# Editing an antibody against a *Tolypothrix* toxin

The target is a toxin from *Tolypothrix bouteillei* VB521301.

Target sequence (residues written without a prefix): MSSNESETNNVEPPEVKLTAPNLSDSEKTEESTIDIDLSEKWLVVAKNRRVYREWEALTNRYPQNCYRCYQDLCTSPTTRKQGCVFPLKGKAYKGVWEYEVASGDRVYYIPNTEKLKVIIYYAGKHISPAPKP

Starting antibody Fv (heavy chain H: and light chain L:, each numbered sequentially): VH: EVQLQESGPSLVKPSQTLSLTCSVTGDSSTKYDDSWIRKFPGNKLEYMGYIMHQGFKYYHPSLKSRISITRDTSKNQYYLQLNSVTTEDTATYYCARDPEDYWGQGTSVTVSS VL: DIVLTQSPATLSVTPGDSVSLSCRASQSIRNYLHWYQQKSHESPRLLIKYASQSVSGIPSRFSGSGSGTDFTLSINSVETEDFGMYFCQQDFDDDPTFGGGTKLEIK

Backbone model:
Amino acid sequence: MSSNESETNNVEPPEVKLTAPNLSDSEKTEESTIDIDLSEKWLVVAKNRRVYREWEALTNRYPQNCYRCYQDLCTSPTTRKQGCVFPLKGKAYKGVWEYEVASGDRVYYIPNTEKLKVIIYYAGKHISPAPKP
Amino acid sequence: EVQLQESGPSLVKPSQTLSLTCSVTGDSSTKYDDSWIRKFPGNKLEYMGYIMHQGFKYYHPSLKSRISITRDTSKNQYYLQLNSVTTEDTATYYCARDPEDYWGQGTSVTVSS
Amino acid sequence: DIVLTQSPATLSVTPGDSVSLSCRASQSIRNYLHWYQQKSHESPRLLIKYASQSVSGIPSRFSGSGSGTDFTLSINSVETEDFGMYFCQQDFDDDPTFGGGTKLEIK
């Protein structure tokens, strides 16, 4: 993975790879600084630039919660957490999961177990009905 | 405080490559996406493409085969290359930086024999 | 591609008139619609972001409304410096597009 803006002639895919949200020293905890290399890691991407910008805005509002969300999506995106992480019901939402980042904010994503990949397609204020993929 | 300035040729012959530079001043540590937009005669705007701060690129589908956008952060510059130009590429070219809505003043490029 | 259709193409007004400019999207773009002004020999300037959000430094006579597919830019009491081109722009998908523009000109 490129760590800088060294340019190539190739056009990048529209999906935007995510990295762990940055935390200030005052926001860090022992849990938030633990490296997750010891487990099988899922690739977490935003669907496109718009969703990436939505995610970045959410990380600015809730840096610790979004750091935890990112870690959970990287390690266990299909593990239910009561009231916080669960799959949606209904035909329009097949394969869709909700992550509650804050009381008024949600992340909606589609995990792919065969590819170990999570696509976030919405990050932001909780809306009803839930955003379609 | 942040300023963008386009530079490059004002006249390019058909089939040549158009190369433009956007120079950015007013140092910034914030995350920016850098883009090129052009305005055709007749006041039509086209979003040509962008490079995101983490390095991902997007190009307008009609330009994808002949456009390249690159960046040199050590010089605080980014670049447009448009290969195989025709008279239909005659336009005013703007560089722009999001999300703060910074624009260069524009540079007029004519493609003519 | 998401097509933005602006109307009217030209709007002739006298300073002091209040006007509304229309932008219609070919599919829902939620609130990812932005309005720009471009005066002669100047760069575009952002007036309204996300359909209705104000932008620092922009006169309050400019306001935006709408969501989904139908959007309006309103200019309350047009001033002489307001004449020029107005463009809507969407960044809902990865292919940002501009509308065709509305020319606001003096009657």

Every structure and every effect on binding described here comes from computation, not experiment.

## 1. H:G55V

Q: What happens when valine replaces glycine at H:55 in CDR-H2?

A: Predicted binding is essentially unchanged. H:G55 only grazes E7, and valine finds no consistent partner. Elsewhere, H:D98 loses its salt bridge to R53 at no evident cost. The starting design remains the parent.

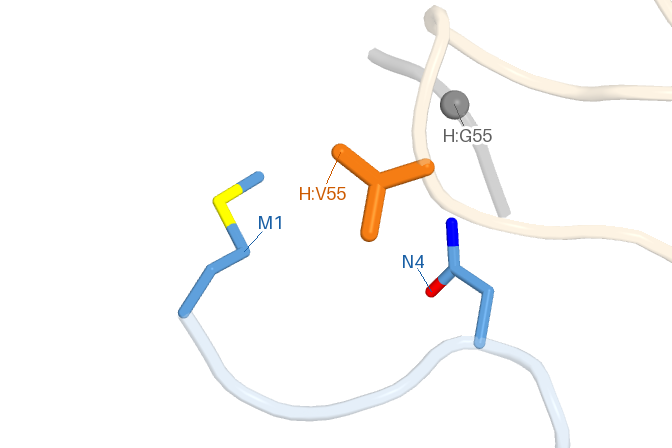
H:G55V near M1 and N4, with the old binder laid onto the new pose, the old side chain in gray, the new one in orange and target residues in blue. Each close-up shows one of several predicted models, with close polar atoms joined by dashes; a bond that most other predictions lack is treated as absent in the text.

## 2. H:M52L

Q: Can leucine stand in for methionine at H:52 in CDR-H2?

A: The edit brings a large predicted loss. H:M52 nestles against V16, R49 and Y52, while the leucine variant cannot be placed on the target with confidence. Both residues are hydrophobic, so shape may be the issue: methionine's flexible, unbranched chain could fit where a branched one cannot.

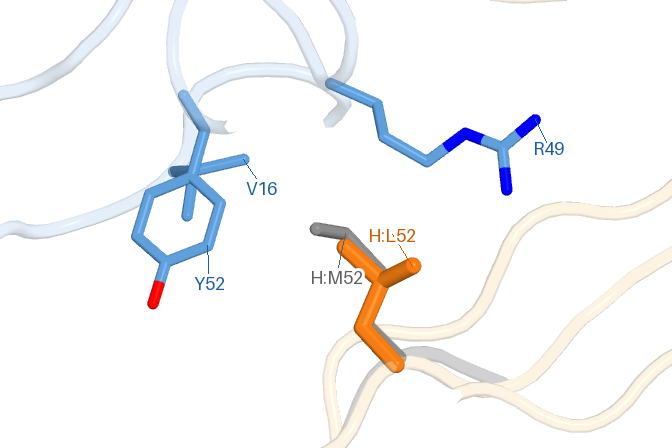
H:M52L beside V16, R49 and Y52, with the variant laid onto the parent's pose.

## 3. H:F56Y

Q: What does adding a hydroxyl to the ring at H:56 in CDR-H2 do?

A: It gives a predicted gain. Phenylalanine only brushes E15, V16 and K17. Tyrosine packs against P14 and V16 and hydrogen-bonds to the K17 backbone, while H:Q54 gains a hydrogen bond to Y52. The hydroxyl plausibly anchors the ring to this target loop. This variant becomes the parent.

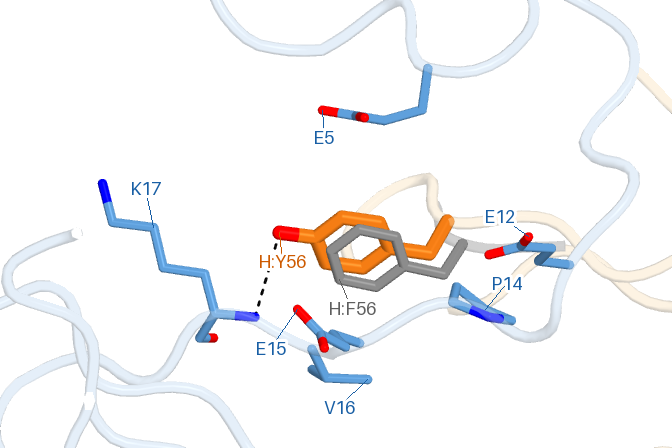
H:F56Y with target residues including P14, E15, V16 and K17.

## 4. L:P96V

Q: How does valine compare with proline at L:96 in CDR-L3?

A: The result is a predicted gain, which the contacts do not explain. Both residues make only glancing contact with R49, and H:D98 loses its salt bridge to that arginine. Removing proline's backbone constraint might let the loop settle differently. The new parent carries both H:F56Y and L:P96V.

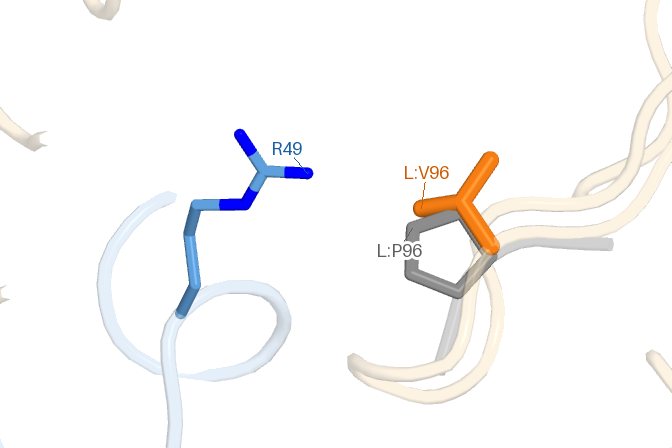
L:P96V next to R49.

## 5. H:D98P

Q: What follows from swapping aspartate for proline at H:98 in CDR-H3?

A: A large predicted loss follows. The aspartate's salt bridge to R53 gives way to faint contact with R49 and R53, and the antibody shifts. H:P99 now leans on R53, but the H:D33 bridge to R53, the H:Y56 bond to K17 and the H:Y58 packing on P13 all disappear. Such widespread change suggests that proline distorts the loop.

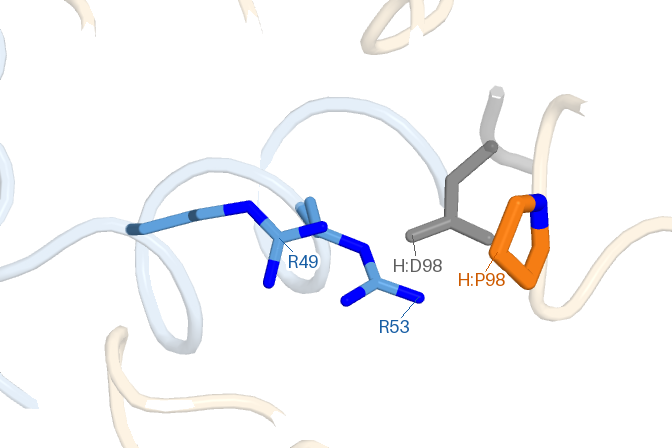
H:D98P with R49 and R53.

## 6. H:Q54I

Q: What if isoleucine takes the place of glutamine at H:54 in CDR-H2?

A: There is no clear predicted change. Glutamine both packs against Y52 and hydrogen-bonds to it, whereas isoleucine keeps only the packing. That bond appears dispensable, or a more hydrophobic contact makes up for it. The parent keeps glutamine.

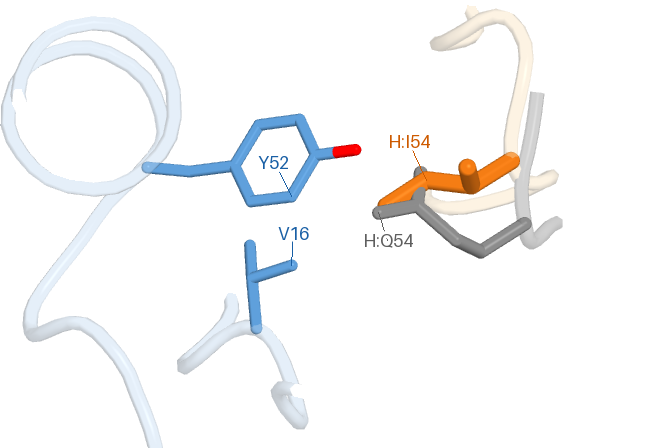
H:Q54I near V16 and Y52.

## 7. H:Y58P

Q: How does the design respond to proline instead of tyrosine at H:58 in CDR-H2?

A: It shows a predicted loss. Tyrosine lies along E12, P13 and P14, a good match because aromatic rings stack well on prolines. The substitute scarcely reaches N9, and the pose moves. The missing ring, a constrained backbone or both could be responsible.

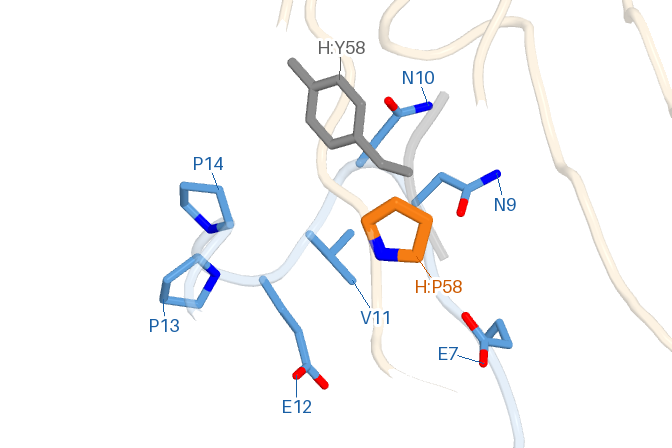
H:Y58P with target residues including N9, E12, P13 and P14.

## 8. L:D94L

Q: What is the effect of trading aspartate for leucine at L:94 in CDR-L3?

A: The predicted loss is large. L:D94 rests against P13 in the parent, and the variant yields no reliable pose. That one contact does not explain the outcome, although a small, acidic residue may suit the neighborhood of R49 better than a bulkier, nonpolar one.

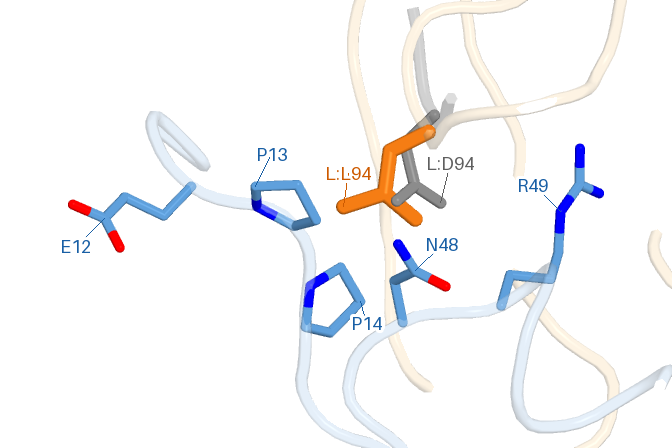
L:D94L near P13, N48 and R49, with the variant laid onto the parent's pose.

## 9. H:Q54L

Q: How does leucine fare at H:54?

A: Predicted binding stays about level. Like isoleucine, leucine retains the packing against Y52 and gives up glutamine's hydrogen bond. The position seems to accept polar or nonpolar side chains of this size, and the parent is unchanged.

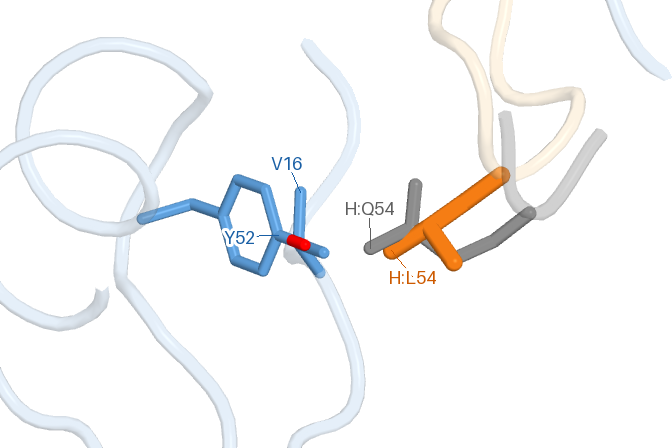
H:Q54L near V16 and Y52.

## 10. H:Y56I

Q: What happens with isoleucine in place of tyrosine at H:56?

A: This edit produces a predicted loss. Isoleucine still packs against P14 and V16, but its side chain cannot hydrogen-bond to the K17 backbone. The bond from H:Q54 to Y52 also goes. Hydrophobic contact alone apparently does not match what tyrosine offers.

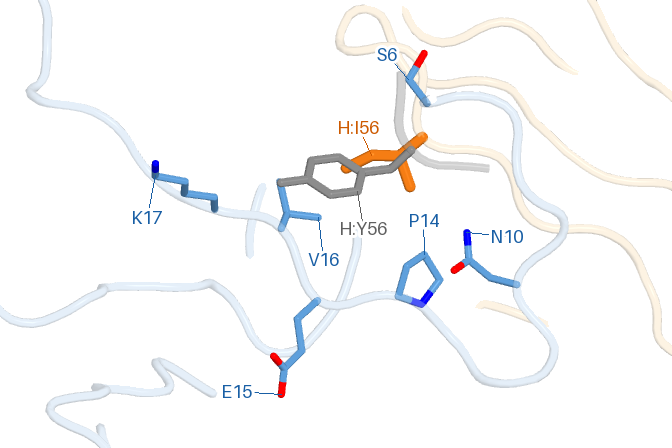
H:Y56I with target residues including P14, V16 and K17.

## 11. H:D98F

Q: What does phenylalanine do in place of aspartate at H:98?

A: It leaves predicted binding roughly where it was. The ring only skims R53, so the salt bridge is gone, and H:Q54 stops packing on Y52. Possibly in compensation, L:D94 forms a salt bridge with R49, H:D33 packs against R49, and H:K31 packs against E56. The parent keeps aspartate, but the loss with proline now looks more like a backbone effect than a charge effect.

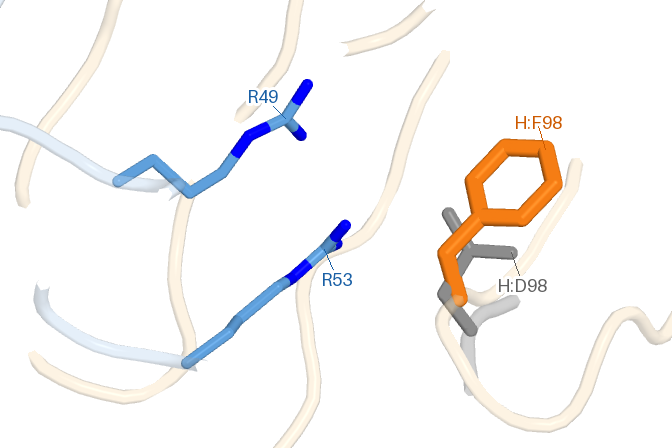
H:D98F with R49 and R53.

## 12. L:F92D

Q: How does aspartate compare with phenylalanine at L:92 in CDR-L3?

A: The variant suffers a large predicted loss. Aspartate keeps the backbone hydrogen bond to R50 and replaces ring packing with a salt bridge. L:Y32 also gains a hydrogen bond to R50, and H:D98 a bridge to R49. However, L:R30 loses its bridge to E54 and its packing on Y122, and L:D91 loses its bridge to R53. The ring against R50 may help position the light chain in a way that a charge pair cannot.

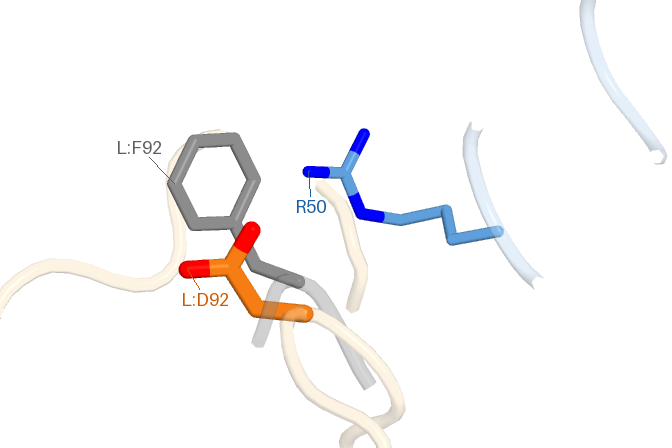
L:F92D beside R50.

## 13. H:H53F

Q: What comes of replacing histidine with phenylalanine at H:53 in CDR-H2?

A: Neither a gain nor a loss is predicted. Histidine's hydrogen bond to Y52 is exchanged for ring packing, while H:Q54 stops packing on that tyrosine. Y52 seems to accept either kind of partner, and histidine stays.

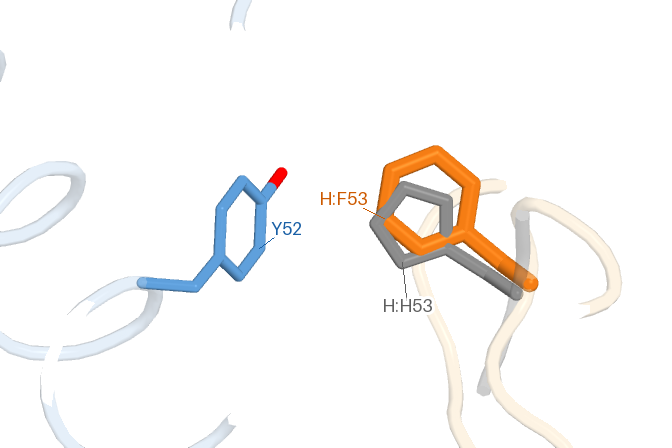
H:H53F beside Y52.

## 14. H:Y56F

Q: With L:V96 in place, what does returning H:56 to phenylalanine do?

A: The reversal brings a predicted loss. Phenylalanine packs against P14 and V16 as tyrosine does, but lacks the hydrogen bond to K17. Since the two differ only by a hydroxyl, this supports that bond as the source of tyrosine's advantage.

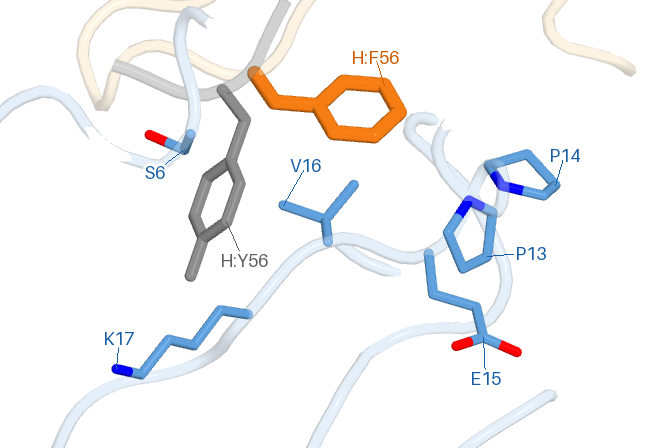
H:Y56F with target residues including P14, V16 and K17.

## What this target wants from a binder

The best design is variant 4, combining H:F56Y and L:P96V. It has a confidently modelled interface and a large predicted gain over the start.

Final sequence: VH: EVQLQESGPSLVKPSQTLSLTCSVTGDSSTKYDDSWIRKFPGNKLEYMGYIMHQGYKYYHPSLKSRISITRDTSKNQYYLQLNSVTTEDTATYYCARDPEDYWGQGTSVTVSS VL: DIVLTQSPATLSVTPGDSVSLSCRASQSIRNYLHWYQQKSHESPRLLIKYASQSVSGIPSRFSGSGSGTDFTLSINSVETEDFGMYFCQQDFDDDVTFGGGTKLEIK

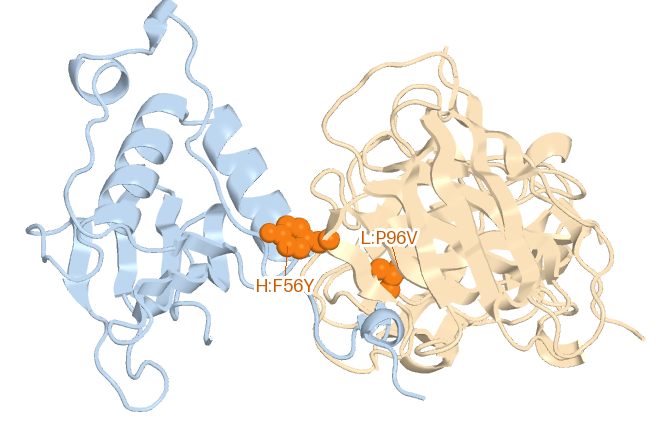
The final complex, with the target in pale blue, the binder in pale orange and side chains that differ from the start as orange spheres.

Along the target loop from E12 to K17, the predictions favor tyrosines: H:Y56 for packing plus a backbone hydrogen bond, and H:Y58 to cover the prolines. They favor flexible methionine at H:52, between V16, R49 and Y52.

On the target helix, the modelled interface pairs H:D33 with R49 and R53, L:D91 with R53, H:K31 with E56 and L:R30 with E54. H:Y50 covers R49, and L:Y32 contacts R50 and E54. None of these binder positions was varied. Against R50, the predictions prefer the ring of L:F92 to an acid. They also favor aspartate at L:94 and valine at L:96, for less clear reasons.

H:53, H:54 and H:55 tolerate the hydrophobic replacements tried, and H:98 tolerates phenylalanine, all without predicted benefit. The predictions argue against proline at H:58 or H:98, leucine at H:52 or L:94, aspartate at L:92, and giving up the hydroxyl at H:56.